# Fitting an antibody Fv to the helices of ribosomal protein uL29

Exposed helices pose an awkward chemical problem: their hydrophobic patches lie among charged groups, and a binder that covers them must compensate for the water it displaces. This site on bacterial large ribosomal subunit protein uL29 mixes acidic, basic, aliphatic and aromatic side chains.

Target: MKASELRAMTDAELANQLDDLYQELFNLRFQKSTGKLTNTARLGQVRRDIARIKTILRERELAGMSE

Starting Fv: VH: QVQLVQSGAEVKKPGASVKVSCKAFGYTFAYYYIHWVRQAPGQGLEWVGWILPSSGNTRYAQKFQGRVTMTRDTSISTAYMELSRLRSDDTAVYYCARGSIWDSSEFLSWGQGTMVTVSS VL: DIQMTQSPSSVSASVGDRVTIACQASQYDDDGVNWYQQRPGKAPQLLIYKASSLLSGVPSRFSGSGSGTDFTLTINSLQPEDFATYYCQQSFNRIYTFGGGTKLEIK

Predicted starting complex, target first:
């Protein structure tokens, strides 16, 4: 998912996205551990999206504290 | 400075309930998971559960399902843990701890602990 | 819920010794475990996350290793402030479990 799309989301939308991504990350990691992972690129994509959302939310936290 | 300040010690009888509070300072309360961890005297750490204050979503350890309720009040940046039908083996120090932003995995900041004593 | 087996339950050692603590998870964890130090009367403190990453400010004499289900914490050249209890911790689908702890005592 593009950074511009994530930045357009509200905090609630990003929280819902994170919950879904954390569940997908767990499922992919479990598939990898059992040798059943077929889409190996998806694991990296999920990790990058999680990191990007956390960065966006951290930026919003810092901006809110300066008010 | 991130700080978690917990309510004071409690003495309870078996069968009662206890509600421990954890007030957060120095960060955006809604964005961080709050974990509860207990430690009986002379014993190890035991994870009780977590709450995400933004949503109120929770997960509890199986052992505590049906006896623990975790809540929060975002207007005062405070998390709560309520444990019901207390037994003597619930005697412990109860800690709250905060994870990383939107991530439950790292218990970086800990409250001072709340001693709960259950005795007849 | 998963279980963590931690050994030994206690160890007696002298300043300058090397100590190794083991932790075994009941379920596979590709990220690895966290390690916490708890001094008497104090809340626990994170030392190592993801099996081997040292938290900023933790002395380099601490190291972690392992993967899958088997993990170790090593303290090289033990110092007086290291006499404490150590806990490993694993997550599985955002449910958490601590090991039983290892009490490190001065000999």
């Amino acid at each position: 998912m593009k950074a511009s799309e994530l930045r357009a989301m509200t905090d609630a939308e990003l929280a819902n996205q994170l919950d879904d991504l954390y569940q997908e990350l767990f499922n992919l990691r479990f598939q990898k551990s059992t040798g059943k992972l077929t889409n190996t690129a998806r694991l990296g994509q999920v990790r990058r999206d999680i990191a990007r959302i956390k960065t966006i939310l951290r930026e919003r936290e810092l901006a809110g504290m300066s008010e | 400075q991130v700080q978690l300040v917990q309510s004071g010690a409690e003495v309870k009888k078996p069968g009662a309930s206890v509600k421990v509070s954890c007030k957060a300072f120095g960060y955006t309360f809604a964005y961080y998971y709050i974990h509860w961890v207990r430690q009986a005297p002379g014993q190890g750490l035991e994870w009780v559960g977590w709450i995400l204050p933004s949503s109120g979503n929770t997960r509890y350890a199986q052992k505590f399902q049906g006896r623990v309720t975790m809540t929060r009040d975002t207007s005062i940046s405070t998390a709560y843990m309520e444990l019901s039908r207390l037994r003597s083996d619930d005697t412990a120090v109860y800690y709250c701890a905060r994870g990383s932003i939107w991530d439950s995995s790292e218990f970086l900041s800990w409250g001072q602990g709340t001693m709960v004593t259950v005795s007849s | 819920d998963i279980q963590m087996t931690q050994s030994p339950s206690s160890v007696s050692a002298s300043v300058g010794d090397r100590v190794t603590i083991a932790c075994q998870a009941s379920q596979y964890d590709d990220d690895g475990v966290n390690w916490y130090q708890q001094r008497p009367g104090k809340a626990p403190q994170l030392l190592i996350y993801k099996a081997s990453s040292l938290l900023s400010g933790v002395p380099s004499r601490f190291s972690g290793s392992g993967s899958g289900t088997d993990f170790t914490l090593t303290i090289n050249s033990l110092q007086p402030e290291d006499f404490a209890t150590y806990y490993c911790q694993q997550s599985f689908n955002r449910i958490y479990t601590f090991g039983g702890g290892t009490k490190l005592e001065i000999k």

All structures and binding outcomes here are predictions, with no measured affinities behind them. Numbering is sequential along each chain. Binder residues carry VH or VL, and unprefixed residues belong to the target. Each round mutates the parent, the best design so far.

## 1. VH T28->E

VH T28 rests against E61 and hydrogen-bonds to it. With glutamate, predicted affinity is lower. No reliable pose emerges, but repulsion between the carboxylates is a plausible cause.

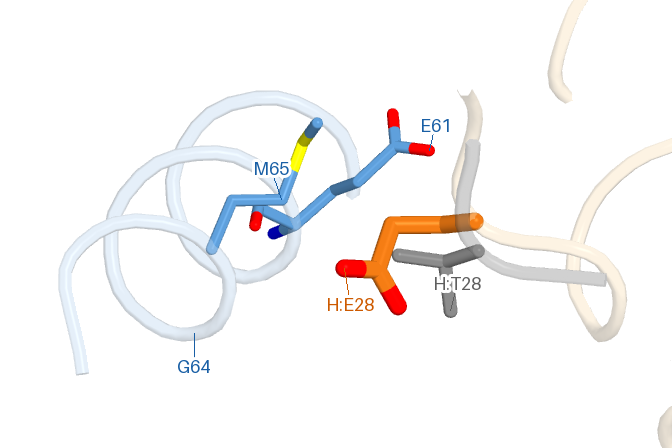
VH T28->E overlaid on the parent's pose, with the old side chain gray, the new one orange, and target E61, G64 and M65 blue. Only one of the repeated predictions is pictured each time, with dashes for its possible hydrogen bonds; the text goes by what most predictions agree on, which may be fewer bonds.

## 2. VH S104->P

VH S104, in CDR-H3, has no persistent target contact. The modelled interaction is essentially unchanged, and the parent stays. Proline only grazes Y22, apparently too lightly to matter.

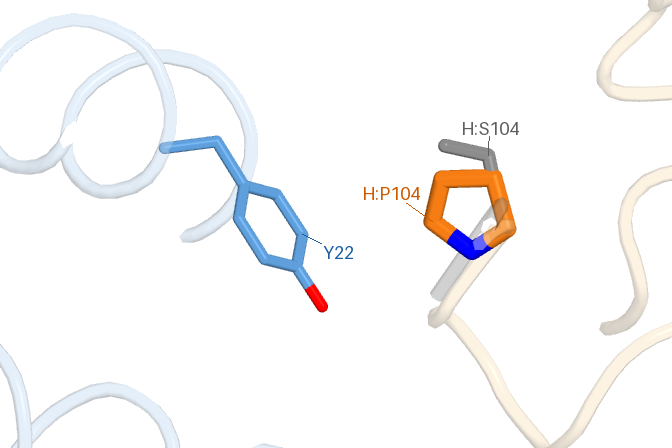
VH S104->P beside Y22.

## 3. VL N93->D

VL N93, in CDR-L3, lies against F26. The mutant is inferior by the score. Aspartate still touches F26, but neighbouring VL R94 loses its salt bridge to D19, perhaps because the new charge competes for the arginine.

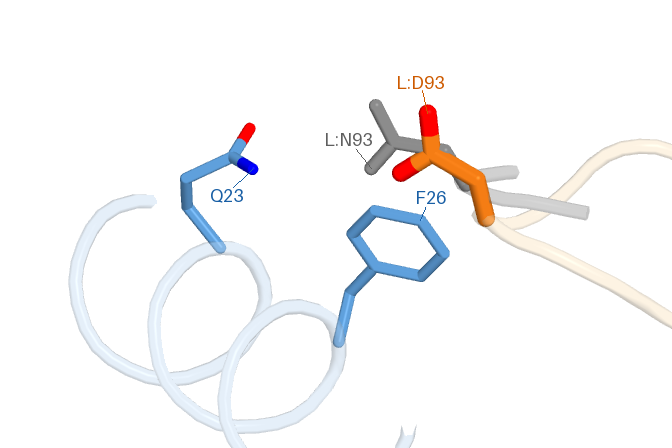
VL N93->D with Q23 and F26.

## 4. VH W102->Y

VH W102 contacts A15, L18 and L57 and has a backbone hydrogen bond with Y22. Predicted affinity is higher with tyrosine, which enters the parent. The contacts are the same, so they do not explain the gain.

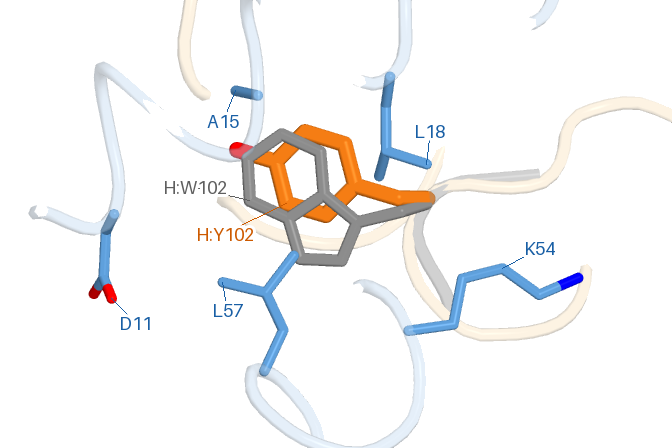
VH W102->Y among A15, L18 and L57.

## 5. VH Y102->W + VH F107->I

VH Y102 occupies the A15, L18 and L57 patch, while VH F107 has no stable contact. This pair is expected to be a much weaker binder. Tryptophan keeps the contacts, and VH I101 even reaches E61. Reversing round 4 probably contributes, but the contacts do not account for so large a loss.

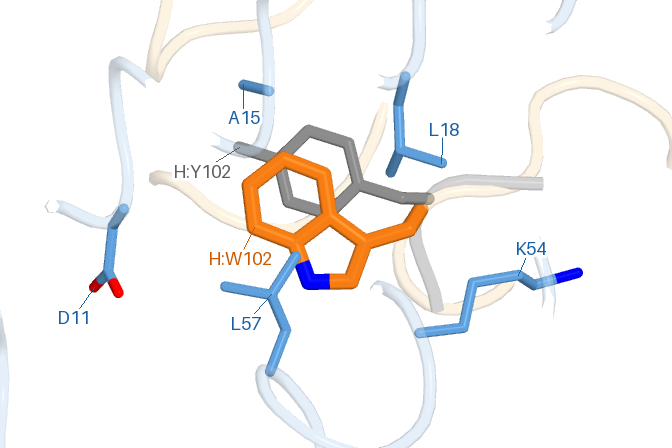
VH Y102->W among A15, L18 and L57.

## 6. VH R59->K

VH R59, in CDR-H2, just brushes Q23. Predicted affinity hardly moves, and arginine stays. Lysine loses the contact, which seems to be worth little in this parent.

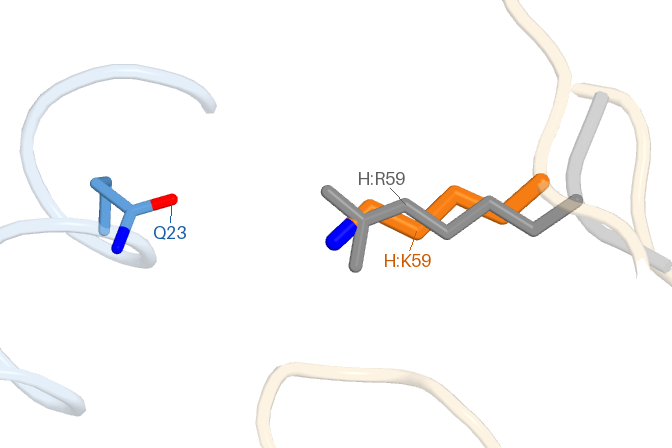
VH R59->K near Q23.

## 7. VH Y102->V + VL Y28->H

VH Y102 covers its hydrophobic patch, and VL Y28 touches S33. The modelled interaction gets weaker. Valine meets K54 instead of the patch, the backbone bond with Y22 goes, and histidine finds no lasting partner. Lost packing at either position could be responsible.

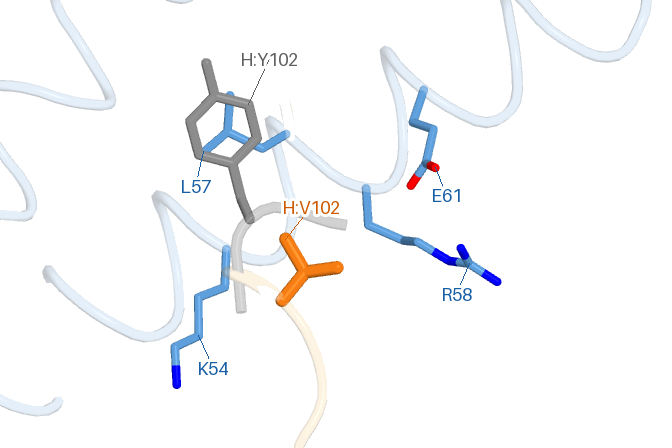
VH Y102->V near K54, L57 and R58, with the parent overlaid on the new pose.

## 8. VL R94->G

VL R94 forms a salt bridge with D19 and leans on Y22. Predicted affinity is far lower, and the complex cannot be placed with confidence. Glycine offers neither charge nor side-chain packing, and may also loosen the loop.

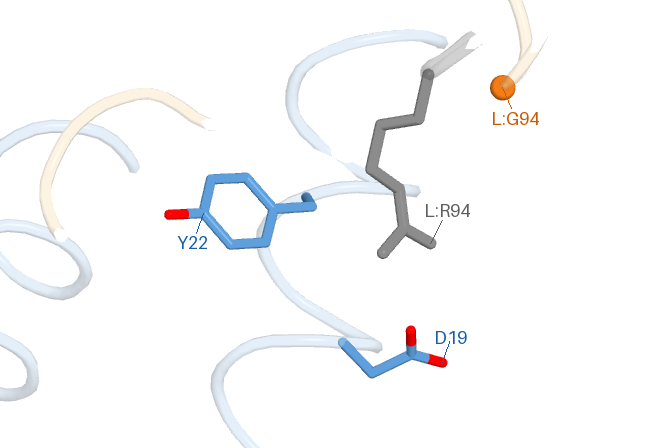
VL R94->G overlaid on the parent's pose, beside D19 and Y22.

## 9. VH Y31->I + VL Y96->V

VH Y31, in CDR-H1, hydrogen-bonds to D11 and touches D11, L57 and E61; VL Y96 has no regular target partner. The pair is superior by the score and becomes the parent.

Isoleucine sits against D11 and A15, while valine remains out of contact. VH T28 lets go of E61, but CDR-H2 engages: VH L52 meets D19, and VH S54 touches A12 and hydrogen-bonds to N16. The smaller side chains may let the Fv settle differently, though neither mutation can be credited alone.

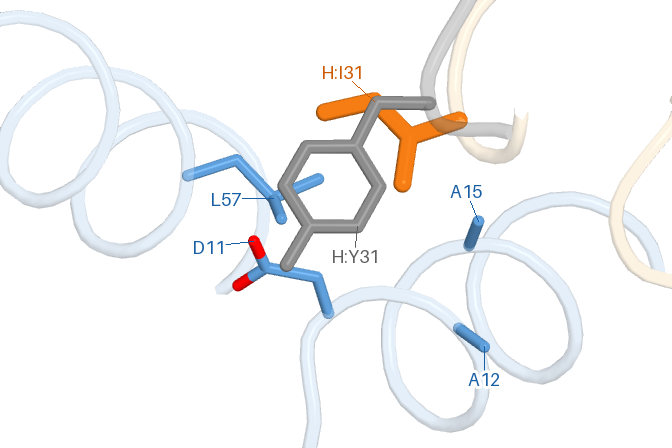
VH Y31->I near D11, A12 and A15, with the parent overlaid on the new pose.

## 10. VH Y32->N + VL N93->D

VH Y32 packs against E61 and hydrogen-bonds to it, while VL N93 touches F26. The modelled interaction becomes much weaker. Aspartate retains F26, but the shorter VH N32 loses E61. That loss probably compounds the aspartate penalty seen in round 3.

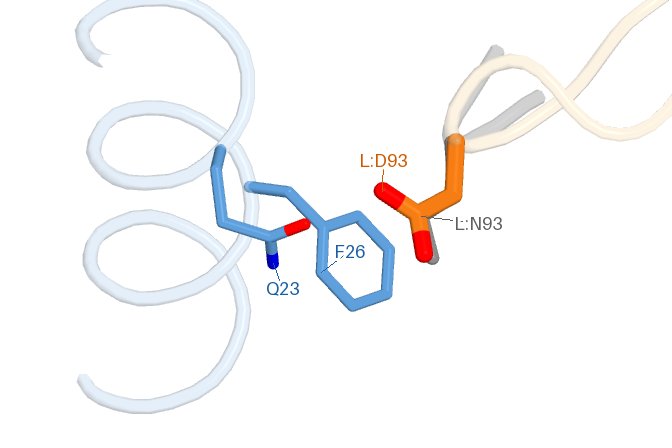
VL N93->D with Q23 and F26.

## 11. VH L52->F

VH L52 now fits against A15 and D19. By the score, phenylalanine is far inferior. There is no trustworthy pose to inspect, but a rigid ring may be too bulky this close to the helix.

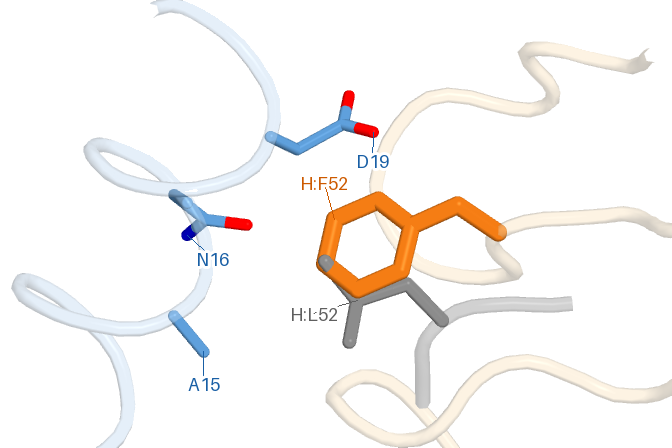
VH L52->F beside A15, N16 and D19.

## 12. VL N93->Y + VL R94->M

VL N93 touches F26, and VL R94 now hydrogen-bonds to Q23 as well as engaging D19 and Y22. Predicted affinity is much lower. The pose is uncertain; methionine's inability to form a salt bridge is a likely factor, although tyrosine may also contribute.

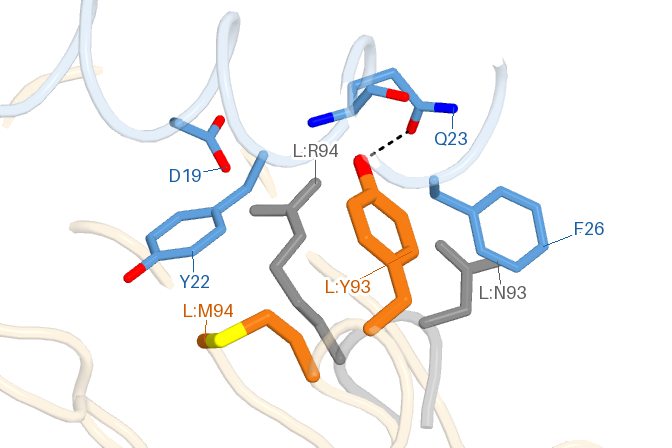
VL N93->Y + VL R94->M with D19, Y22, Q23 and F26.

## 13. VL R94->I

The parent's arginine engages D19, Y22 and Q23. With isoleucine, the Fv is expected to be a far weaker binder. The new side chain touches only Q23, and a fresh hydrogen bond from VL N93 to R29 does not compensate. Hydrophobic bulk seems a poor substitute for arginine's reach and charge.

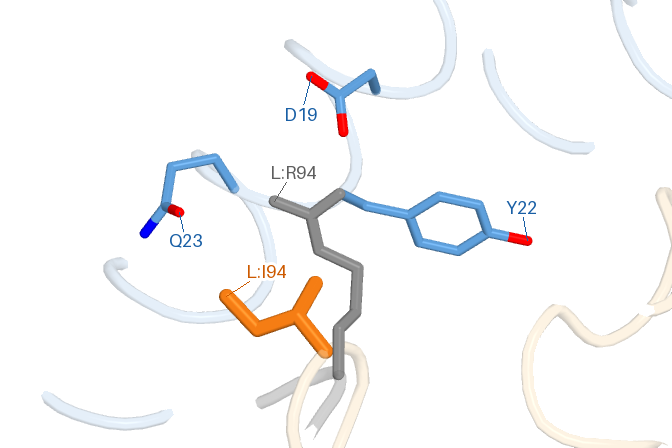
VL R94->I with D19, Y22 and Q23.

## 14. VH S104->P

VH S104 still lacks a consistent target contact. The modelled interaction gets stronger, and proline is carried forward. Its ring now packs against Y22, which it only grazed in round 2. The rearrangement in round 9 may have brought this aromatic surface within reach, so a neutral mutation can deserve retesting once the interface shifts.

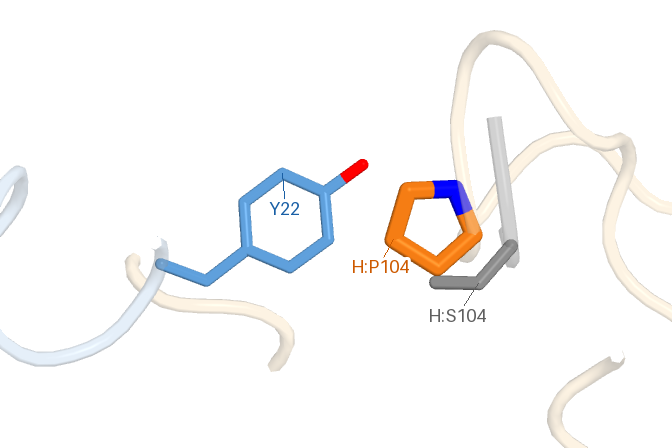
VH S104->P beside Y22.

## 15. VH F107->I

VH F107 makes no sustained contact with the target. The mutant is about level by the score and is not kept. Isoleucine also stays clear, and VL R94 loses its Q23 hydrogen bond at little apparent cost. This points toward tryptophan as the problem in round 5, although that parent was different.

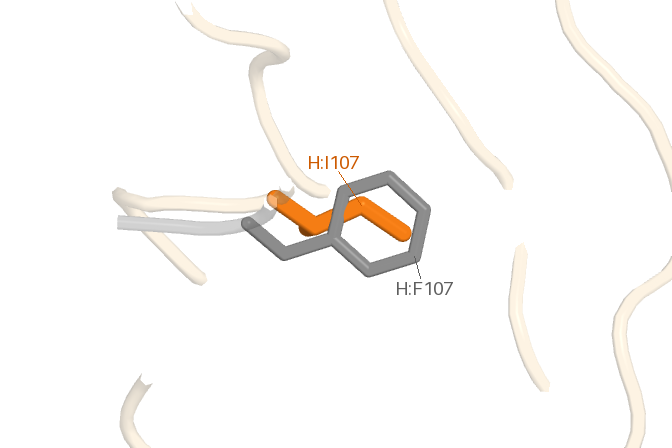
VH F107->I, with no target residue close enough to draw.

## 16. VH W50->N + VL N93->K

VH W50 lightly touches D19, and VL N93 rests on F26. Predicted affinity is sharply lower. Asparagine loses D19; lysine keeps F26, but VL F92 comes off that ring, while VL R94 adds packing against Q23. The tryptophan may support the surrounding loops, or lysine may disturb CDR-L3; the pair cannot separate these effects.

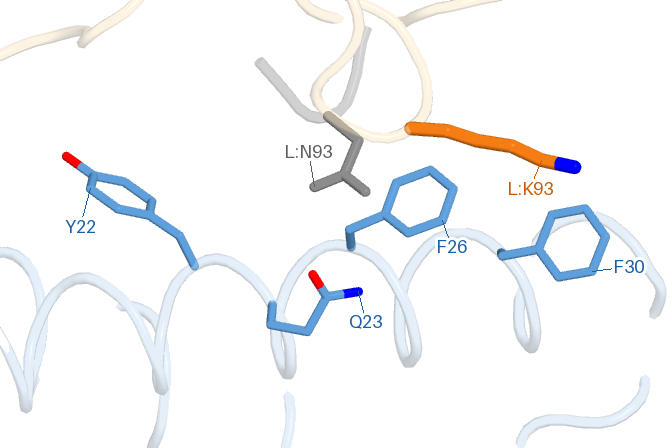
VL N93->K with Y22, Q23, F26 and F30.

## 17. VH I31->F + VL R94->L

VH I31 contacts D11, A15 and L57, while VL R94 holds D19, Y22 and Q23. A much weaker binder is expected, and no dependable pose results. Losing arginine could suffice, given rounds 8 and 13, so phenylalanine's own effect is unknown.

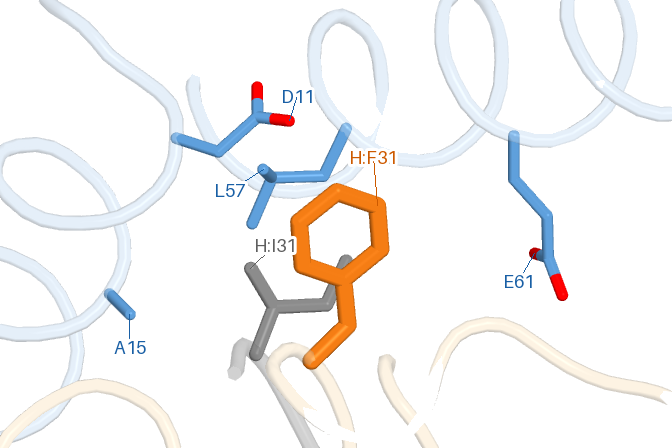
VH I31->F among D11, A15, L57 and E61.

## 18. VH P104->S + VL R94->Q

Both parent residues lie against Y22, and VL R94 also bonds to D19 and Q23. The modelled interaction gets far weaker, with the geometry left unresolved. Glutamine is polar but uncharged, so the loss probably combines a missing salt bridge with the removal of proline's packing.

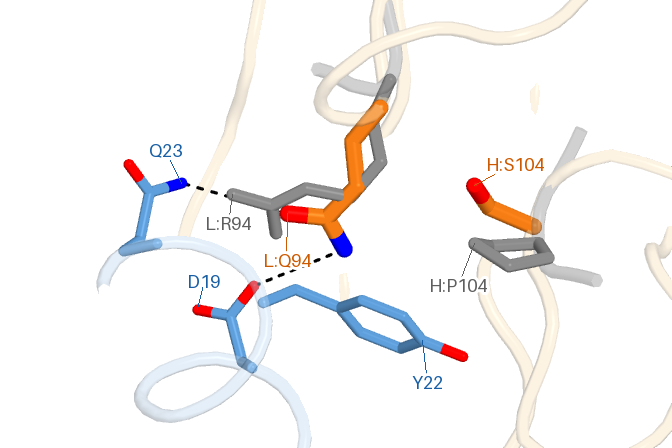
VH P104->S + VL R94->Q with D19, Y22 and Q23.

## What this target wants from a binder

The best design is the parent from round 14, carrying VH Y31->I + VH W102->Y + VH S104->P + VL Y96->V. Its predicted affinity is far higher than that of the starting Fv, and its interface is modelled with confidence.

Final Fv: VH: QVQLVQSGAEVKKPGASVKVSCKAFGYTFAIYYIHWVRQAPGQGLEWVGWILPSSGNTRYAQKFQGRVTMTRDTSISTAYMELSRLRSDDTAVYYCARGSIYDPSEFLSWGQGTMVTVSS VL: DIQMTQSPSSVSASVGDRVTIACQASQYDDDGVNWYQQRPGKAPQLLIYKASSLLSGVPSRFSGSGSGTDFTLTINSLQPEDFATYYCQQSFNRIVTFGGGTKLEIK

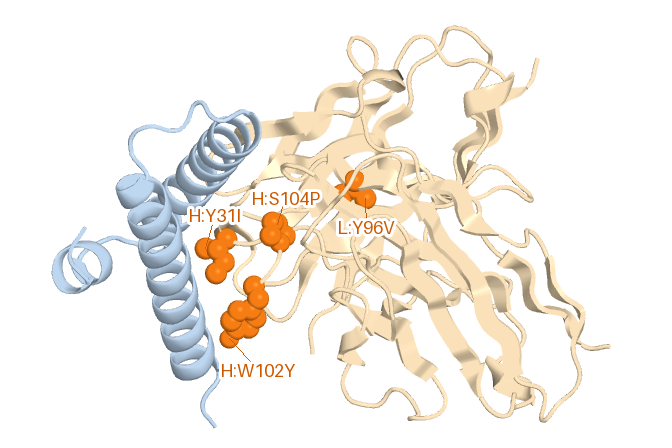
The final complex, with the target pale blue, the binder pale orange and side chains that differ from the start as orange spheres.

Above all, the predictions favor arginine at VL 94, pairing with D19 and lying against Y22. Every variant that removes it is far inferior by the score. D19 also takes hydrogen bonds from VH Y33 and VH N57, while VH S54 and VH S55 bond to N16. Beside this polar network, VH 52 does better with leucine than phenylalanine.

The target's aromatic rings are met by VH P104 at Y22 and by VL F92 and VL N93 at F26, with VL D31 pairing with R29 further along. On the other side of the site, VH I31, introduced together with VL V96, covers D11, A15 and L57, and VH Y32 hydrogen-bonds to E61. Tyrosine is preferred to tryptophan at VH 102, though the reason is unclear: its final contact is a backbone hydrogen bond with K54 rather than the earlier hydrophobic packing.

The predictions argue against acidic side chains at VH 28 and VL 93. Less directly, since the evidence comes from paired mutations, they also discourage replacing the aromatics at VH 32, VH 50 and VH 102 with small residues.